User: How can a small protein grip a surface where acidic side chains lie among aromatic and aliphatic ones? The target is a DUF5071 domain-containing protein from Acetobacter, and the binder is a helical minibinder.

Target: MKPVPASVFPLPFPDYKTETDKAVAIVKLGWPAVEPVLQHIVDWVSDRNDPVAHVFAPFLIDIGLPAALHIATALAGYDGWRKYTLLVDVVANSPQLAGVLRRELEMLAICPTENDAREEVAIQAREILHSMKS

Starting binder: SVRRRSRRLFRRLLYRGLGRERQRRLRRYFRRMIAEGREEELEAILDNASDDEFDELADEAAEEFDDEA

The predicted pose of the binder on its target:
Amino acid sequence: MKPVPASVFPLPFPDYKTETDKAVAIVKLGWPAVEPVLQHIVDWVSDRNDPVAHVFAPFLIDIGLPAALHIATALAGYDGWRKYTLLVDVVANSPQLAGVLRRELEMLAICPTENDAREEVAIQAREILHSMKS
Amino acid sequence: SVRRRSRRLFRRLLYRGLGRERQRRLRRYFRRMIAEGREEELEAILDNASDDEFDELADEAAEEFDDEA
Repeated sequence: MKPVPASVFPLPFPDYKTETDKAVAIVKLGWPAVEPVLQHIVDWVSDRNDPVAHVFAPFLIDIGLPAALHIATALAGYDGWRKYTLLVDVVANSPQLAGVLRRELEMLAICPTENDAREEVAIQAREILHSMKS
Repeated sequence: SVRRRSRRLFRRLLYRGLGRERQRRLRRYFRRMIAEGREEELEAILDNASDDEFDELADEAAEEFDDEA
């Protein structure tokens, strides 16, 4: 994924898992200011469980709807680990995102790829859908 | 509920920072423990186990599932 130029977004984006100061500065700007890097934030959280991801994930939960498109793109991708991580860490903890992504969750639950099955993506999608019924 | 508690347990497992393979092994093992009604034991593991103990548990889980496959 290409870095965002300084002319588009004024803060440095983290490069290493320990650069939590950079992540904190970014989330302090908040939405909509973070829009130029929102895809980068979702991408980081989807593949990582490091200190930077632990700053970004609560932010995605808090802002909700603005993250939905980027999360939906990842859920339609090929990497089941990324899907599992976003479901467990973000979508399951945001009723707003779960609601908006209901159809994506249903597709993951009904039609998992082989990679999705290996990563238990369908199980997590079903758990989230079940919690929405009550 | 059991389902909401289960989701929190898997988030906590994710946060242990294990590599993908060890995460897969422990997910399967934890799910079996939940099916057996052993959620309190799982919480104790998540609360008390060191990184080395988690690594050992992941290796034991792999042997257990390999025998079943």

Model: It has to cover nonpolar patches while compensating any charges it strips of water. All structures and binding effects here are computed, not measured. Each variant alters the binder and is compared with the current lead, initially the starting design.

User: What does Arg4His do?

Model: The predicted ranking is essentially unchanged, so the lead stays. Neither side chain at this position in the binder's first helix holds a steady contact with the target.

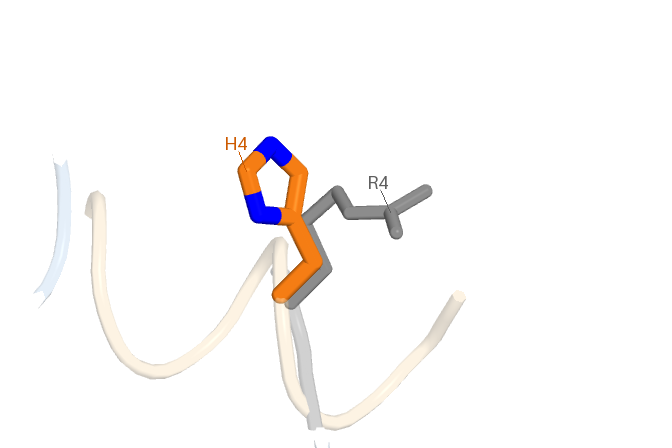
Arg4His, with no target residue near enough to draw; close-ups show old side chains in gray, new ones in orange and target residues in blue. Here and below, any dashes link polar atoms that lie close in one sampled model; the text follows the consensus of the predictions, so the two can differ.

User: And Arg4His together with Arg11Lys and Gln23Phe?

Model: This variant ranks worse, and its placement is uncertain. In the lead, the binder's Arg11 forms a salt bridge with target Asp89 and rests against Val88 and Asn93, while Gln23, in the second helix, lies on target Trp81. Lysine keeps the charge and phenylalanine could suit a tryptophan, so these contacts offer no clear explanation.

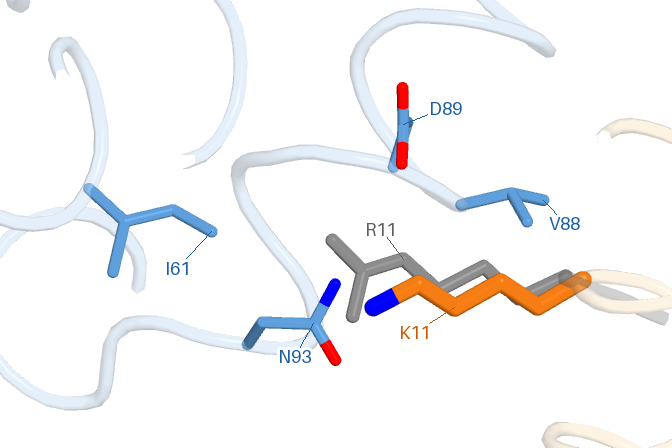
Arg11Lys beside target Val88, Asp89 and Asn93.

User: What about Leu14Met, Arg20Gln and Arg28His?

Model: They come out far behind in the prediction, with no reliable binding arrangement. The binder's Leu14 sits against target Asn49 and Thr85, its Arg20 pairs with target Asp47 and Asp79, and its Arg28 only grazes the target. Losing those salt bridges is a plausible cost, though no substitution is isolated.

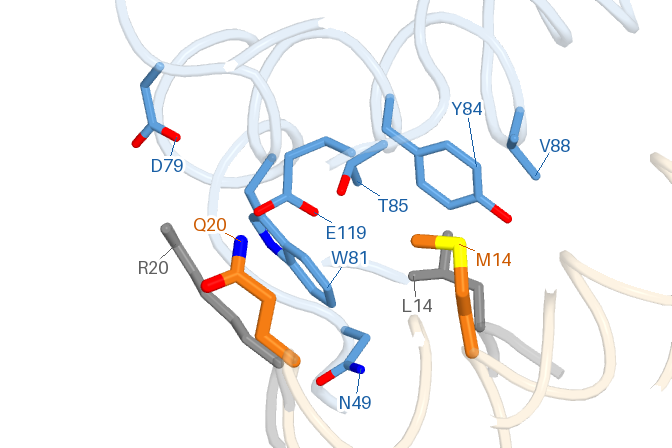
Leu14Met and Arg20Gln overlaid on the lead's pose, near target Asn49, Asp79, Trp81 and Thr85.

User: How does Arg11Ser fare alone?

Model: It is disfavored by the calculation, and the pose becomes doubtful. Serine is short and neutral, so it probably can neither replace the salt bridge to target Asp89 nor cover Val88.

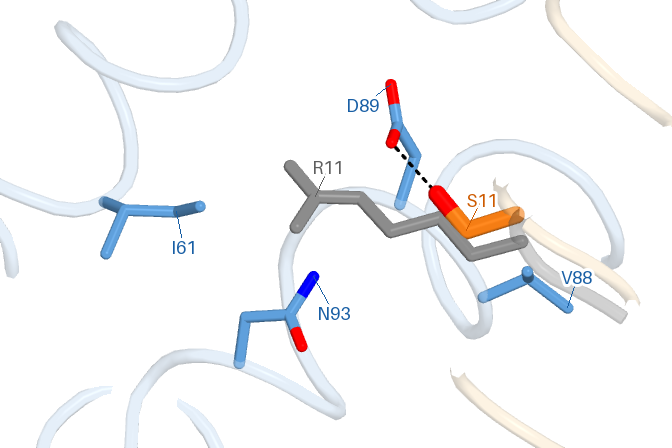
Arg11Ser near target Val88, Asp89 and Asn93.

User: What happens with Arg7Pro, Arg24Lys and Arg31Phe?

Model: Predicted affinity decreases sharply, and no dependable pose emerges. The binder's Arg7 makes little contact, but proline could disrupt its helix. Its Arg24 and Arg31 pair with target Glu119 and Glu120, respectively, and phenylalanine cannot keep the latter pairing. Any of these changes may contribute.

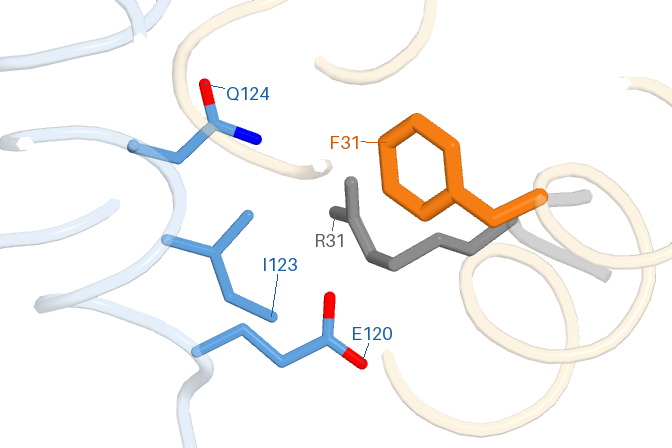
Arg31Phe overlaid on the lead's pose, near target Glu120, Ile123 and Gln124.

User: And Arg27Glu?

Model: It ranks far worse, without a convincing placement. In the binder's second helix, Arg27 lies against target Tyr84, Glu119 and Glu120, engaging both the carboxylate and the backbone of Glu119. Glutamate would presumably turn that attraction into repulsion.

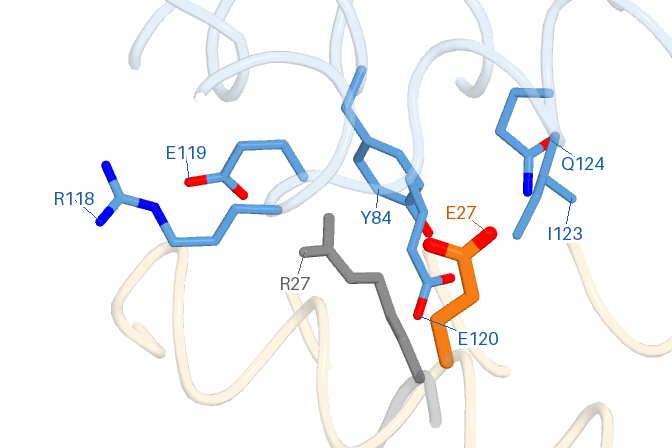
Arg27Glu overlaid on the lead's pose, near target Tyr84, Glu119 and Glu120.

User: What about Arg27His?

Model: Histidine also falls far behind in the prediction, leaving the pose unresolved. It is shorter and mostly neutral, so avoiding repulsion seems insufficient. The acidic patch around target Glu119 apparently calls for arginine's reach and positive charge.

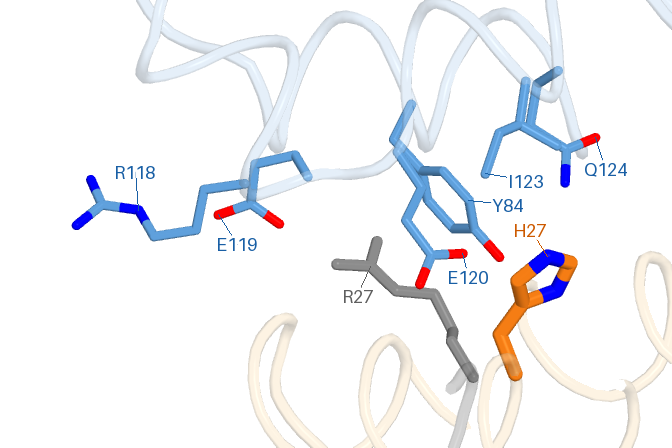
Arg27His overlaid on the lead's pose, near target Tyr84, Glu119 and Glu120.

User: How do Arg11Ile, Leu14Asn and Arg24Glu fare?

Model: The calculation strongly disfavors them and finds no trustworthy pose. Together they remove a positive partner from target Asp89, make the side chain beside target Thr85 polar, and bring a negative charge toward target Glu119. Their individual costs cannot be separated.

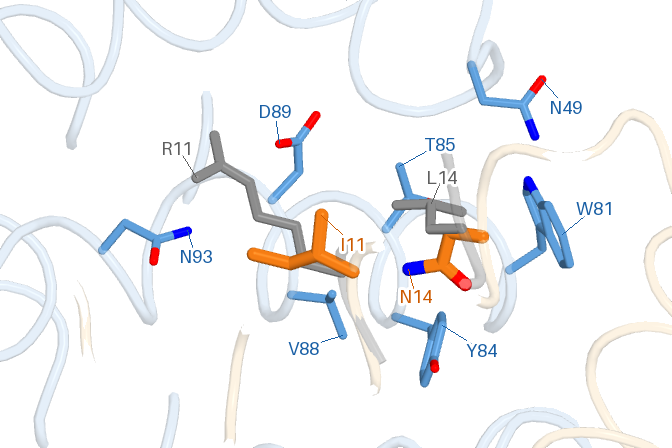
Leu14Asn and Arg11Ile overlaid on the lead's pose, near target Asn49, Thr85, Val88 and Asp89.

User: And Arg3Trp, Arg7Gln and Arg20His?

Model: This combination ranks far worse, with its position on the target unclear. The binder's Arg3 pairs with target Glu127 and hydrogen-bonds to His130. Removing its charge along with that of Arg20 probably weakens attraction on both binder helices.

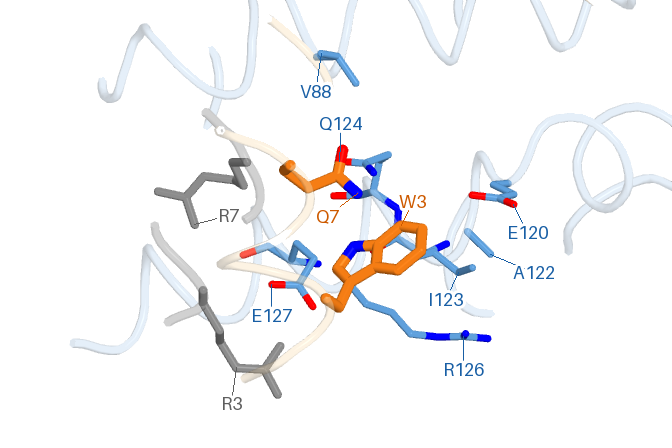
Arg3Trp and Arg7Gln overlaid on the lead's pose, near target Ile123, Gln124 and Glu127.

User: What do Arg7Ile, Phe10Met and Gln23Phe do?

Model: Predicted affinity increases, and this variant becomes the current lead. Where arginine only brushed the surface, the binder's Ile7 settles against target Ala92, Glu127 and Ile128. Its Phe23 keeps the contact with target Trp81 and adds Tyr84, while Met10 remains peripheral, like the phenylalanine before it.

Nearby, the binder's Arg27 gains a salt bridge to target Glu120, and its Arg20 loses the one to Asp79. Better nonpolar packing may explain the gain, but the credit belongs to the set.

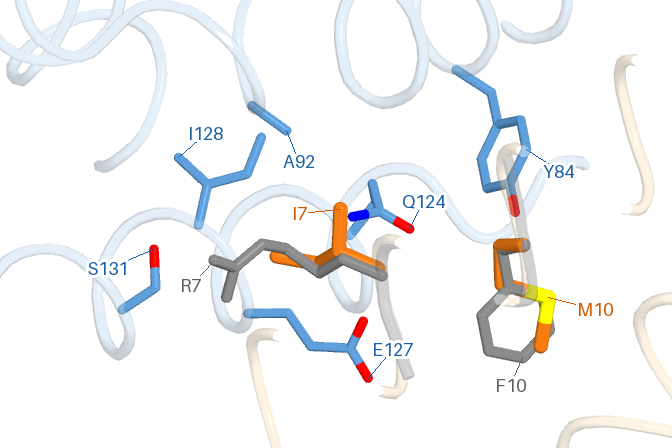
Arg7Ile and Phe10Met near target Tyr84, Ala92, Glu127 and Ile128.

User: What about Ala61Leu?

Model: It comes out ahead in the prediction and is carried forward. Neither residue at this position in the binder's fourth helix steadily touches the target, so the contacts do not explain the gain. Leucine might support the binder's own fold.

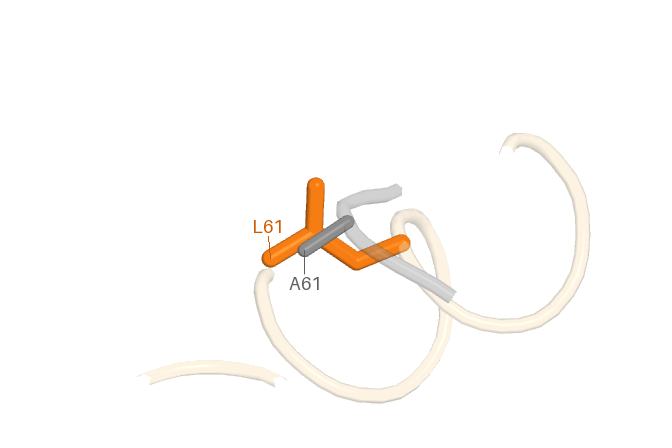
Ala61Leu, with no target residue near enough to draw.

User: And Ile7Arg, Met10Leu and Phe23Leu?

Model: They rank far worse, and the pose is no longer reliable. The binder gives up the isoleucine against target Ala92 and Ile128, and the ring against target Trp81 and Tyr84. That fits a role for this packing, although Met10Leu could also matter.

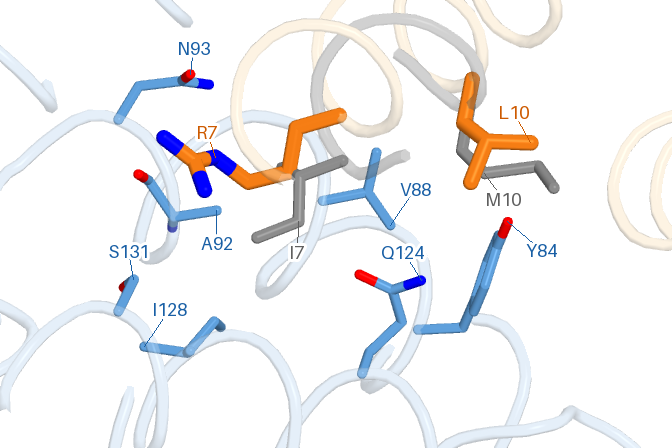
Ile7Arg and Met10Leu near target Tyr84, Val88, Ala92 and Ile128.

User: What happens with Arg3Ser, Arg11Thr and Gly17Glu?

Model: The variant is strongly disfavored by the calculation and cannot be placed with confidence. In the current lead, Arg3 contacts target His130, and the loop residue Gly17 skims target Asn49. Threonine cannot maintain the salt bridge to target Asp89, echoing Arg11Ser, but the other substitutions may add to the loss.

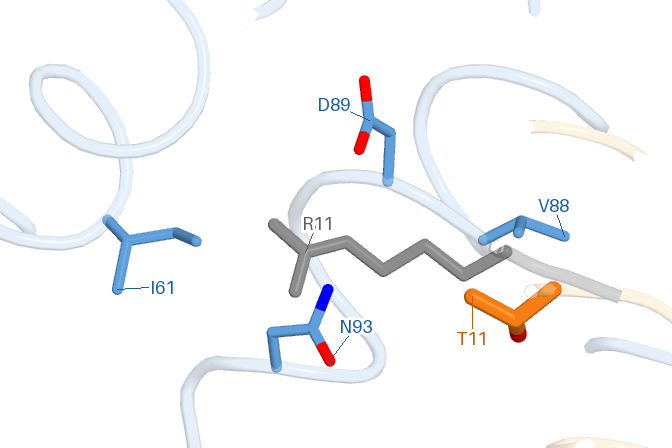
Arg11Thr near target Val88, Asp89 and Asn93.

User: How about Arg4His, Ser6Ala and Arg11Lys?

Model: This set ranks better and becomes the current lead, with a shifted pose. The binder's Lys11 preserves the contacts with target Asp89 and Val88, and its backbone hydrogen-bonds to target Asn49. His4 hydrogen-bonds to target Glu127, whereas the arginine rested on Ser131, and Ala6 loses serine's marginal contact. The binder's Arg3 leaves target His130 for Gln124 and Glu127, and its Leu14 reaches target Trp81.

Arg4His and Arg11Lys also appear in the earlier variant that ranks worse, so their effect seems to depend on the surrounding sequence.

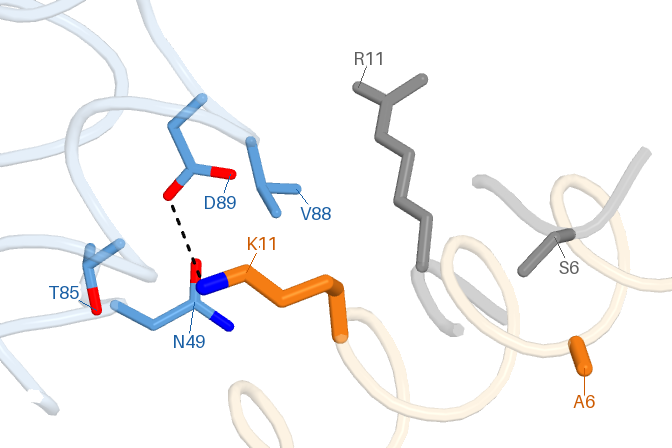
Arg11Lys and Ser6Ala, with the old binder overlaid on the new pose, near target Asn49, Val88 and Asp89.

User: What does Arg3Ser do alone?

Model: Predicted affinity decreases. Serine rests against target His130 and Ser131, giving up arginine's salt bridge to Glu127 and hydrogen bond to Gln124. The pose shifts, and the binder's His4, Lys11 and Leu14 each lose contact with a partner. Renewed packing by its Ile7 apparently fails to compensate, suggesting that Arg3 helps position the first helix.

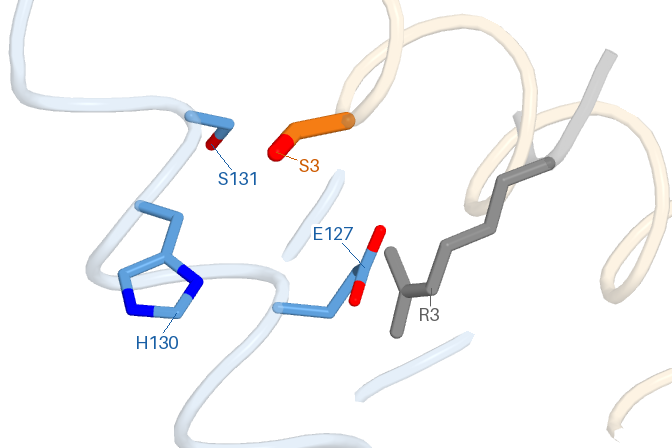
Arg3Ser, with the old binder overlaid on the new pose, near target Glu127, His130 and Ser131.

User: And Arg3Leu, Arg20Val and Phe23Val?

Model: They come out far behind in the prediction, with no credible pose. These aliphatic side chains cannot form salt bridges with target Glu127 or Asp47, and valine offers less surface than phenylalanine to target Trp81 and Tyr84. The losses may compound.

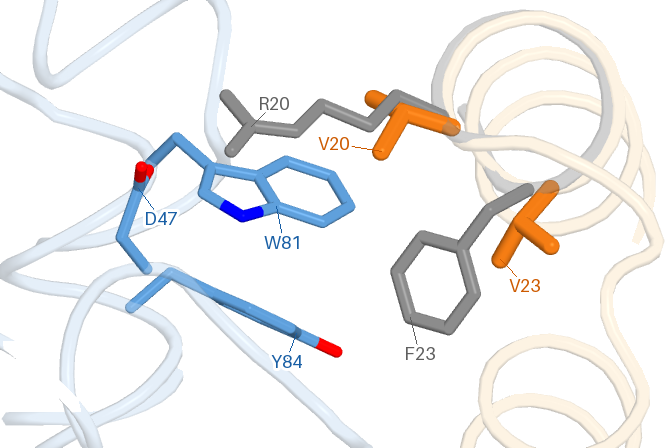
Arg20Val and Phe23Val overlaid on the lead's pose, near target Asp47, Trp81 and Tyr84.

User: What about Arg20Ala, Arg24Lys and Arg28Phe?

Model: The calculation ranks them far worse and leaves the placement in doubt. The binder's Arg20 and Arg24 both lean on target Trp81 while pairing with Asp47 and Glu119, respectively, and its Arg28 is peripheral. Lysine keeps a charge, so alanine is the likelier culprit, but that is an inference.

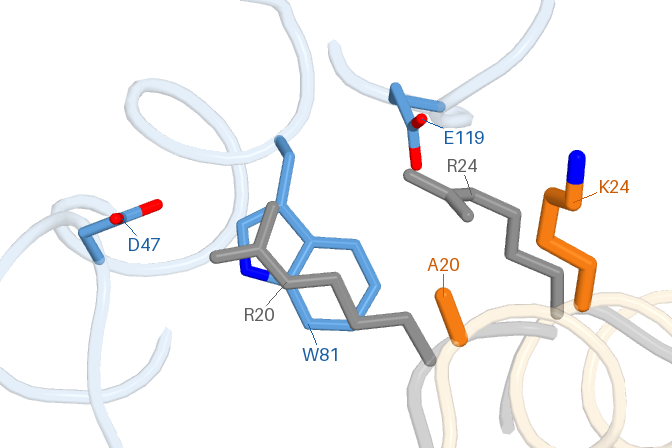
Arg24Lys and Arg20Ala overlaid on the lead's pose, near target Asp47, Trp81 and Glu119.

User: Which design is best overall?

Model: The current lead, carrying Arg4His, Ser6Ala, Arg7Ile, Phe10Met, Arg11Lys, Gln23Phe and Ala61Leu. It ranks far better than the start, with a confidently predicted interface.

Final binder: SVRHRAIRLMKRLLYRGLGRERFRRLRRYFRRMIAEGREEELEAILDNASDDEFDELADELAEEFDDEA

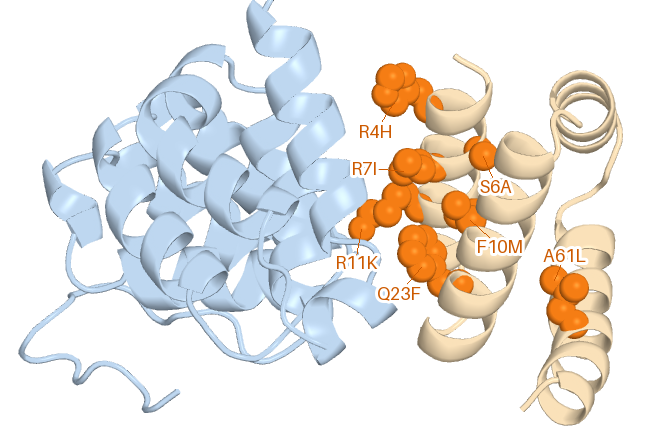
The final complex, with the target pale blue, the binder pale orange and side chains that differ from the start as orange spheres.

User: So what does this target want from a binder?

Model: The predictions favor long, positive side chains facing its carboxylates. Single substitutions support binder Arg27 at target Glu119, Arg3 at Glu127, and a positive residue at position 11, arginine or lysine depending on context, at Asp89. Binder Arg20 at target Asp47, Arg24 at Glu119 and Arg31 at Glu120 fit the pattern, though they are only changed in combinations.

Among these charges, the predictions favor nonpolar packing: binder Phe23 on target Trp81 and Tyr84, and Leu14 on Asn49 and Trp81. Binder Tyr15, never varied, covers target Pro51 and His54. Away from the interface, leucine is preferred to alanine at binder position 61.

They disfavor shortening and neutralizing the charged anchors, or placing an acid opposite target Glu119. Proline in the binder's first helix and smaller aliphatic replacements for its Phe23 also look best avoided, though that evidence comes only from combined substitutions.